Researcher: The target is the archaeal DNA/RNA-binding protein Alba: MSKTLPETEIDDGFEDEEPAPNIVRIGKKPTMNYVVACVTLFNTGVPDVMVRARGQSINKAVETVEMLRRAFFKNVQIHLVNIGTEEVQREDGSIASLSTIEITLGN

The starting minibinder is: PSLRQQIRNAKKTAMLIRQFIIRAARRIRELRAKRAAGEITEEEQEELEKLEEYRDQARDFLKEAVAKVQALIAKLRAQ

Backbone model:
Amino acid sequence: MSKTLPETEIDDGFEDEEPAPNIVRIGKKPTMNYVVACVTLFNTGVPDVMVRARGQSINKAVETVEMLRRAFFKNVQIHLVNIGTEEVQREDGSIASLSTIEITLGN
Amino acid sequence: PSLRQQIRNAKKTAMLIRQFIIRAARRIRELRAKRAAGEITEEEQEELEKLEEYRDQARDFLKEAVAKVQALIAKLRAQ
Repeated sequence: MSKTLPETEIDDGFEDEEPAPNIVRIGKKPTMNYVVACVTLFNTGVPDVMVRARGQSINKAVETVEMLRRAFFKNVQIHLVNIGTEEVQREDGSIASLSTIEITLGN
Repeated sequence: PSLRQQIRNAKKTAMLIRQFIIRAARRIRELRAKRAAGEITEEEQEELEKLEEYRDQARDFLKEAVAKVQALIAKLRAQ
């Protein structure tokens, strides 16, 4: 029997999501949380890290990438910036369109 | 990755966070001195506020990073 996911915020599309161990999804935590996640991943030796965000989290994604490059890994390159739109269902059943960003970093 | 490799990676993360805190603290002191002298620009005030925020966050993550190193070392010694 599968466990119910914890009370923390749940992505409503976990069956639709591509599993990728090198993805950092920007959420509600402070920016440094995501910077440290990227640092940790690069320290394991992965060649690329992908930073994903949507809606109001997009600003934090840019902050994360810029802080990572300026303060931690000065030779990190931005290989790709992919922008788009994602439709999400709100709790009341209405549909919202959210802008998305995906920033692929190489170290 | 081996447990010893995990320890090396975790120590590297902690070291990088500590280095950031040291550099941020130095720049914060410089900017605070400018503010006290009435010489701080608007851009420098924004930089100061951001650096104080990031330095405080980094202090919390340094504690976590150090705790992770200690937990991994304890796990290695229990083998």

Every structure and binding outcome here is a computed prediction, not a measurement.

Give me a call on changing the binder's leucine 16 to phenylalanine: keep, cut, or indifferent?

Modeller: Cut; predicted binding worsens sharply. Leu16, on the binder's first helix, rests against the target's Phe72 and Phe73. Phenylalanine keeps both and adds target Val39, while binder Ala58 loses target Met32. The rigid ring may be too bulky here for the binder to seat well.

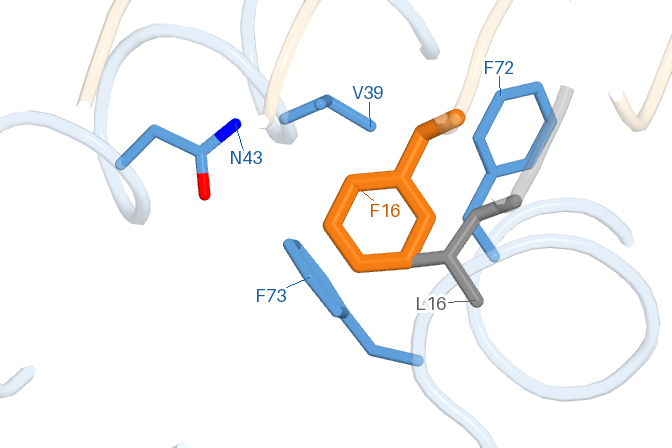
Leucine 16 to phenylalanine, with the old side chain gray, the new one orange, and target Val39, Asn43, Phe72 and Phe73 blue. Throughout, dashed lines are the polar contacts of just the one model drawn; some don't hold up in repeat predictions, and the text doesn't count them.

Researcher: Will the target be bound less tightly after leucine 16 to alanine, phenylalanine 20 to isoleucine and phenylalanine 61 to glutamine?

Modeller: Yes, less tightly, by prediction. Ala16 trades the target's Phe72 and Phe73 for Val39. Nearby, Ile20 keeps target Met32 and Phe72 but leaves Met67 and Ala71 for Val35, Val36 and Val39. On the binder's second helix, Gln61 hydrogen-bonds to target Asn33 and gives up Val36. No single edit can be blamed.

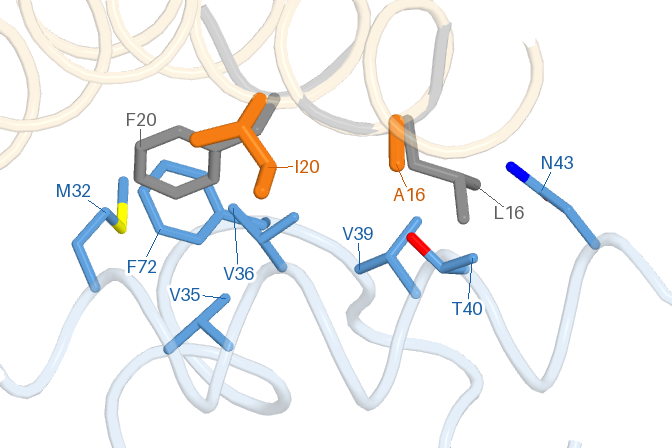
Phenylalanine 20 to isoleucine and leucine 16 to alanine near target Met32, Val36, Val39 and Phe72, with the old binder laid onto the new pose.

Researcher: Predict the consequence for target engagement of proline 1 to methionine, glutamine 57 to isoleucine and valine 66 to isoleucine.

Modeller: Probably stronger engagement, so this becomes the parent, the design that later edits build on. Only position 57, on the second helix, steadily touches the target. Isoleucine stays against target Pro30 and Met32 but loses glutamine's hydrogen bond to the Met32 backbone. A nonpolar residue may suit those neighbours, though this step doesn't isolate it. Meanwhile binder Ile17 loses target Val36, and binder Ala58 and Phe61 lose Met32, so the contacts don't readily explain the gain.

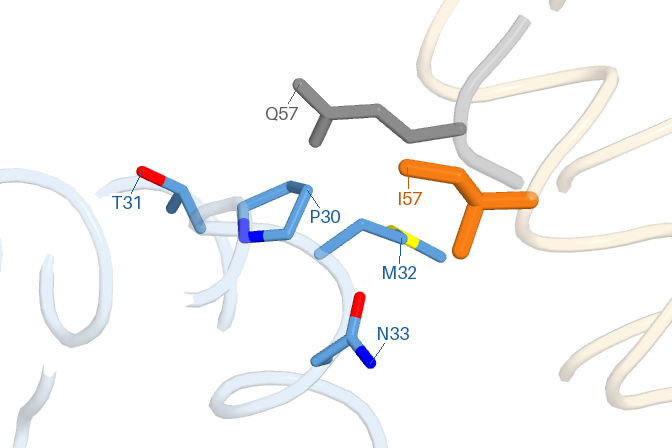
Glutamine 57 to isoleucine beside target Pro30, Thr31, Met32 and Asn33.

Researcher: Suppose someone changes phenylalanine 61 to valine. Would that be an upgrade for binding?

Modeller: No, a predicted downgrade. Phe61 lies against the target's Asn33 and Val36, whereas valine reaches only Val36 and is probably too short. Contacts gained elsewhere, from binder Met1, Ile17 and Ala58 to target Thr44, Val36 and Met32 respectively, apparently don't compensate.

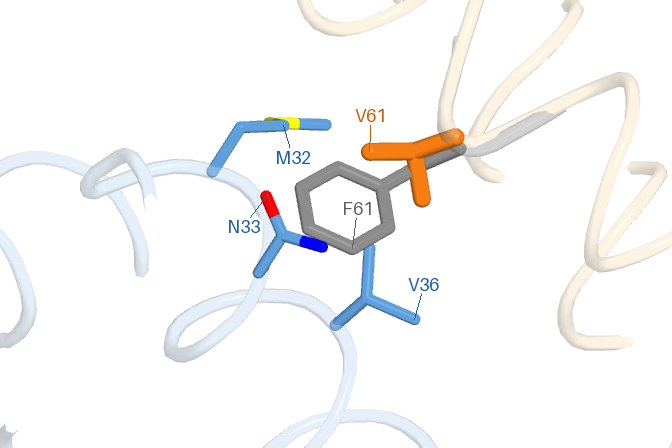
Phenylalanine 61 to valine near target Met32, Asn33 and Val36, with the old binder laid onto the new pose.

Researcher: What's your call on isoleucine 57 to methionine: keep, cut, or indifferent?

Modeller: Cut; modelled binding is far worse. Methionine touches the same target residues, Pro30 and Met32, and binder Phe61 even regains Met32, so the contacts don't account for the drop. Perhaps the stiffer, branched isoleucine fits better than a flexible chain.

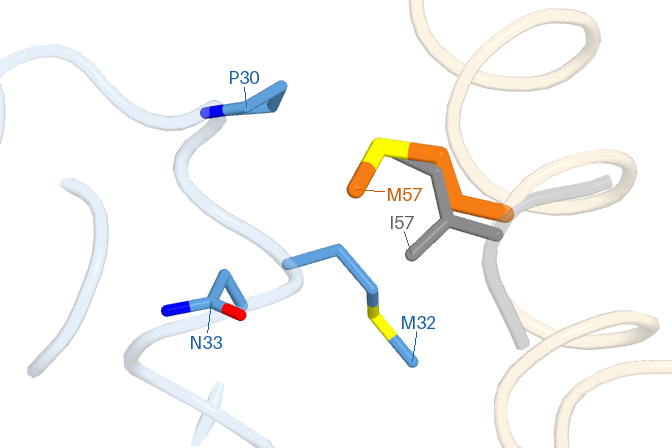
Isoleucine 57 to methionine beside target Pro30, Met32 and Asn33.

Researcher: Will the target be held less tightly after phenylalanine 61 to leucine?

Modeller: No, the prediction is tighter binding, and this is the new parent. Leucine keeps the target's Asn33 and Val36 and adds Met32, while binder Ile17 returns to Val36. It seems to have the reach that valine lacks while fitting this helical surface better than a flat ring.

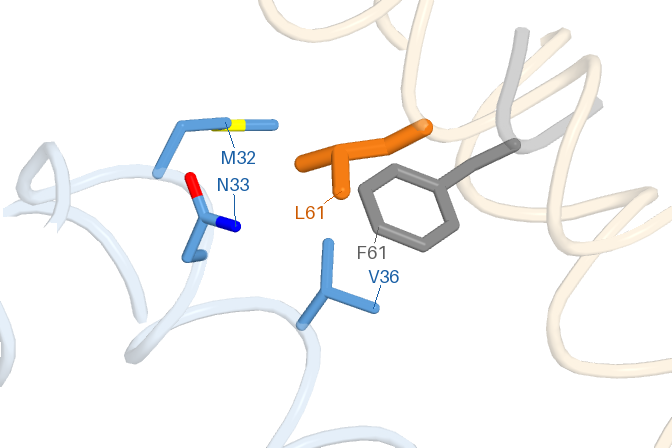
Phenylalanine 61 to leucine with target Met32, Asn33 and Val36.

Researcher: Predict what isoleucine 17 to lysine does to target engagement.

Modeller: Probably much weaker engagement. Ile17, on the first helix, sits against the target's Val36; with lysine, the binder has no reliable predicted placement. The likely cause is the cost of burying a charge against a nonpolar side chain.

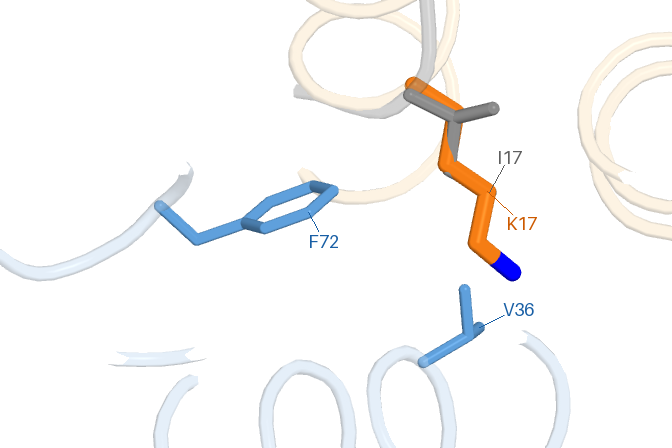
Isoleucine 17 to lysine near target Val36 and Phe72, with the variant laid onto the parent's pose.

Researcher: Suppose the edit is phenylalanine 20 to lysine. Is that an upgrade?

Modeller: No, a large downgrade in predicted binding. Phe20 occupies a hydrophobic patch formed by the target's Met32, Met67, Ala71 and Phe72. With lysine, the docking is too uncertain to assign contacts. Presumably a thin, charged chain is a poor substitute for a broad ring there.

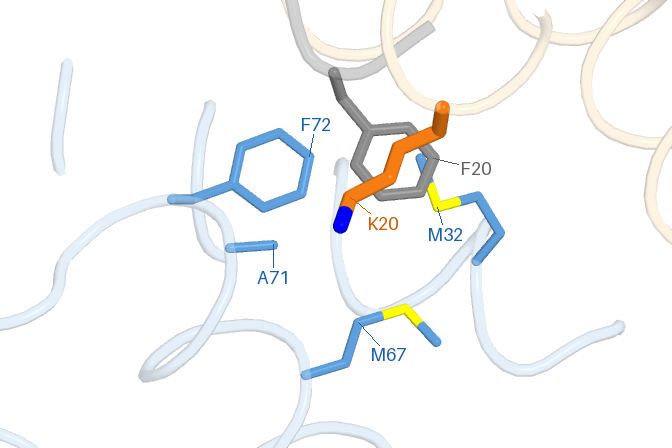
Phenylalanine 20 to lysine with target Met32, Met67, Ala71 and Phe72.

Researcher: Keep, cut, or indifferent on phenylalanine 20 to tyrosine?

Modeller: Indifferent; computed binding is about flat, and the parent keeps phenylalanine. Tyrosine meets the same target residues, Met32, Met67, Ala71 and Phe72. That suggests the ring does the work, with the hydroxyl tolerated but adding little.

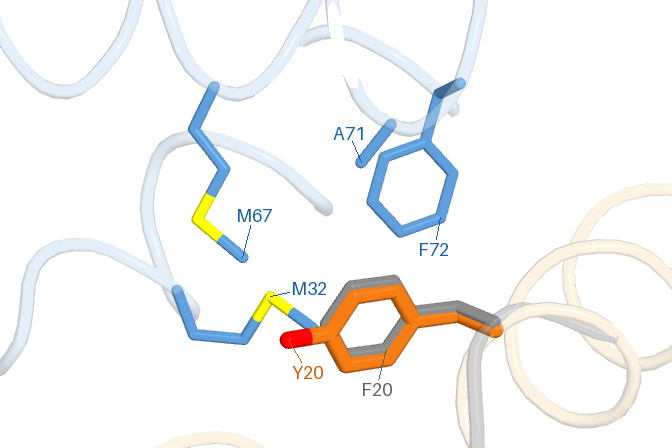
Phenylalanine 20 to tyrosine with target Met32, Met67, Ala71 and Phe72.

Researcher: Will the target be bound less tightly after leucine 61 to alanine?

Modeller: Yes, far less tightly, according to the prediction. Alanine retains the target's Val36 but loses Met32 and Asn33. As with valine, a short side chain seems unable to cover this stretch of the target's helix.

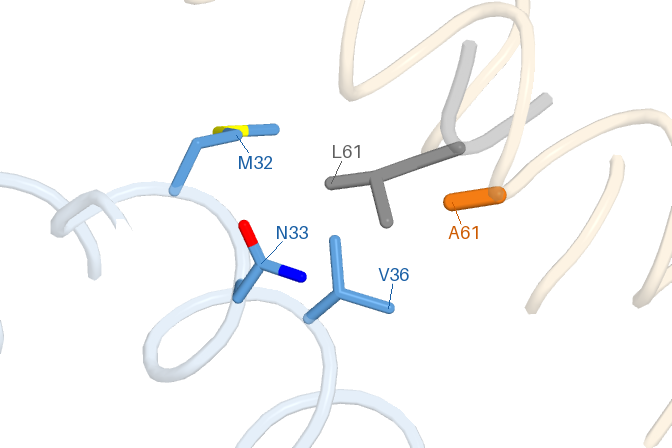
Leucine 61 to alanine beside target Met32, Asn33 and Val36.

Researcher: What consequence do you predict for engagement from phenylalanine 20 to leucine?

Modeller: Probably far weaker engagement. Leucine holds the target's Met32 and Phe72 but misses Met67 and Ala71, and the binder shifts. Its Leu16 slides from target Phe72 and Phe73 to Val39, and its Tyr54 gains a hydrogen bond to target Glu63. Being hydrophobic is apparently not enough at position 20 without the ring's breadth.

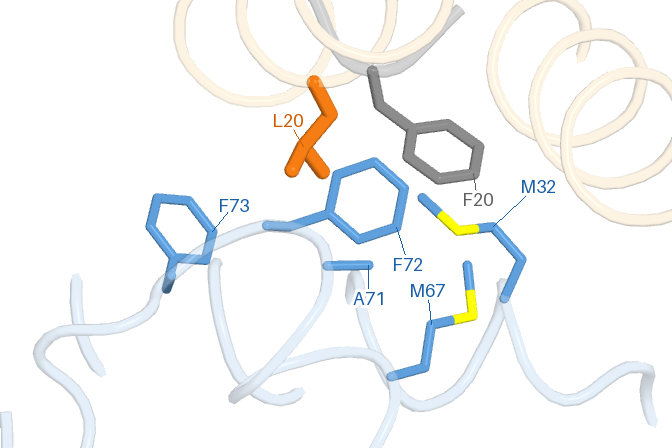
Phenylalanine 20 to leucine with target Met32, Met67, Ala71, Phe72 and Phe73.

Researcher: Suppose someone switches leucine 16 to glutamine. Would that upgrade binding?

Modeller: Yes, a predicted upgrade, and it joins the parent. Leucine touches the target's Phe72 and Phe73; glutamine keeps Phe72, gives up Phe73 and hydrogen-bonds to Asn43. The position lies between aromatic and polar neighbours, and glutamine may serve both, lying along the ring while its amide makes the bond.

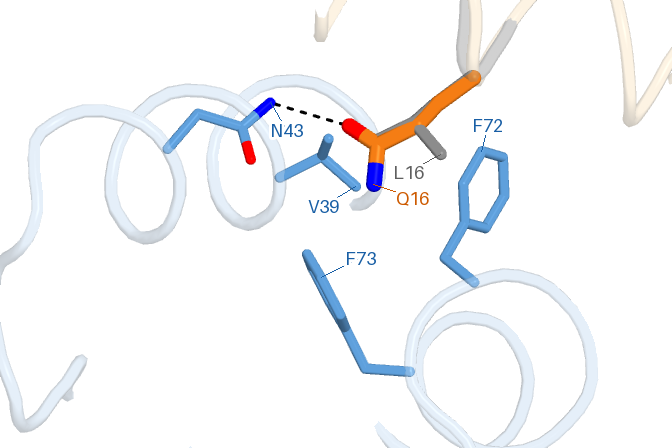
Leucine 16 to glutamine among target Val39, Asn43, Phe72 and Phe73.

Researcher: Give me a call on lysine 50 to glycine: keep, cut, or indifferent?

Modeller: Indifferent; expected binding hardly moves, so lysine stays. Lys50, on the second helix, forms a salt bridge with the target's Glu63 in the starting design but only grazes it in the parent. Glycine makes no lasting contact, and there is probably little to lose.

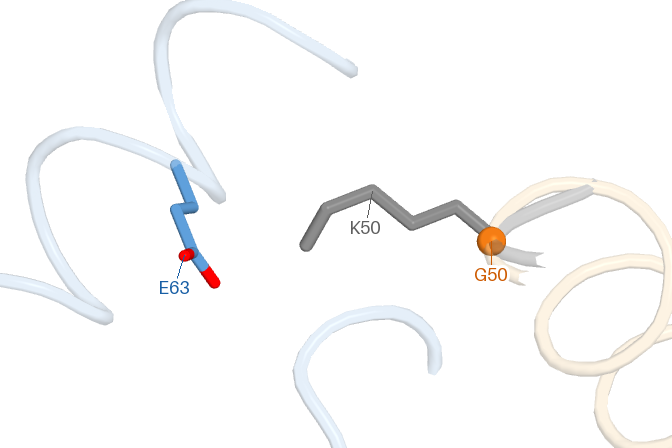
Lysine 50 to glycine near target Glu63.

Researcher: Will binding be looser after isoleucine 17 to valine, phenylalanine 20 to glycine and leucine 61 to methionine?

Modeller: Yes, it is predicted to be much looser, with no trustworthy arrangement of the complex. In the parent these residues together cover the target's Met32, Asn33, Val36, Met67, Ala71 and Phe72. Removing the ring at 20 is a plausible cause, given the earlier steps, but the edits can't be separated.

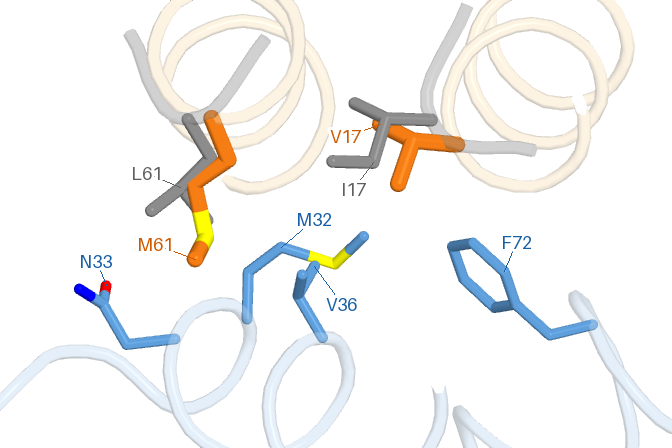
Leucine 61 to methionine and isoleucine 17 to valine with target Met32, Asn33, Val36 and Phe72.

Researcher: Predict the effect on engagement of lysine 12 to asparagine, phenylalanine 20 to tyrosine and arginine 23 to tyrosine.

Modeller: Probably weaker engagement. All lie on the first helix. Asn12 only brushes the target's Asn43, which lysine rests against, and Tyr23 loses arginine's hydrogen bond to the backbone of target Ala71. Binder Gln16 also trades target Phe72 for Val39 and Phe73. Tyr20 keeps the ring's contacts and is about neutral alone in an earlier parent, so suspicion falls on position 12, position 23 or both.

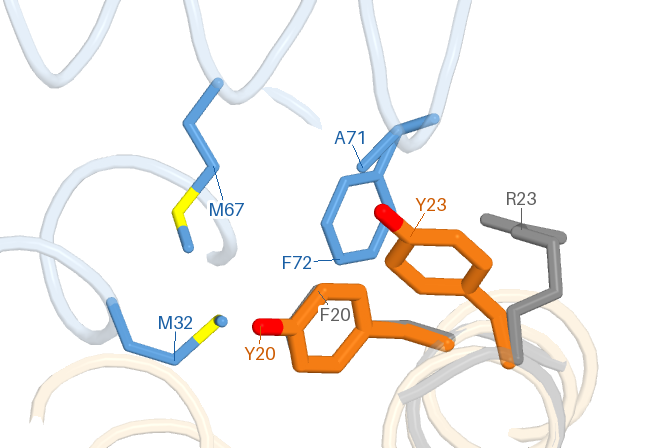
Phenylalanine 20 to tyrosine and arginine 23 to tyrosine near target Met32, Met67, Ala71 and Phe72, with the old binder laid onto the new pose.

Researcher: Suppose the edit is glutamine 16 to methionine. Would that be an upgrade?

Modeller: No, more of a wash in predicted binding, so glutamine stays. Methionine loses the hydrogen bond to the target's Asn43, keeps Phe72 and adds Val39 and Phe73, so extra packing may offset the lost bond. Phenylalanine touches those same residues and fares badly in the starting design, which hints that flexibility matters here.

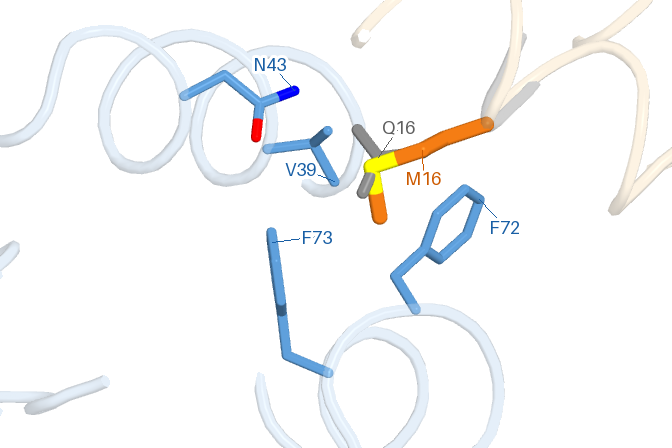
Glutamine 16 to methionine among target Val39, Asn43, Phe72 and Phe73.

Researcher: Which design comes out best overall?

Modeller: The one carrying proline 1 to methionine, leucine 16 to glutamine, glutamine 57 to isoleucine, phenylalanine 61 to leucine and valine 66 to isoleucine. Its predicted binding is far better than the starting design's, and its interface is modelled with confidence.

Its sequence is: MSLRQQIRNAKKTAMQIRQFIIRAARRIRELRAKRAAGEITEEEQEELEKLEEYRDIARDLLKEAIAKVQALIAKLRAQ

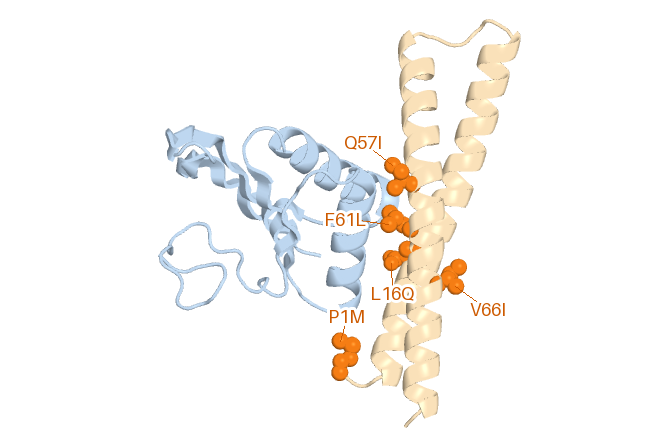
The whole final complex, with the target pale blue, the binder pale orange and the side chains that differ from the start as orange spheres.

Researcher: So what does this target want from a binder?

Modeller: The predictions favor a hydrophobic centre with polar edges. Binder position 20 does best with an aromatic ring, phenylalanine or tyrosine, spanning the target's Met32, Met67, Ala71 and Phe72. Around it, they favor isoleucine at 17 against target Val36, isoleucine at 57 against Pro30 and Met32, and leucine at 61 across Met32, Asn33 and Val36. Binder Tyr54 also covers target Met32 and Met67, and Met1 touches target Thr44, though neither is tested alone.

At the edges, the binder's Asn9, Thr13 and Gln16 hydrogen-bond to target Asn43, with Lys12 resting alongside, and its Arg23 bonds to the backbone of target Ala71. Position 16 appears to suit a long, flexible side chain, glutamine or methionine, while Lys50 seems dispensable.

The predictions argue against lysine at 17 or 20, leucine at 20, short side chains at 61, methionine at 57, phenylalanine at 16, and probably replacing Lys12 and Arg23 together. Several of those edits exchange one hydrophobic residue for another, so shape seems to matter here as much as hydrophobicity.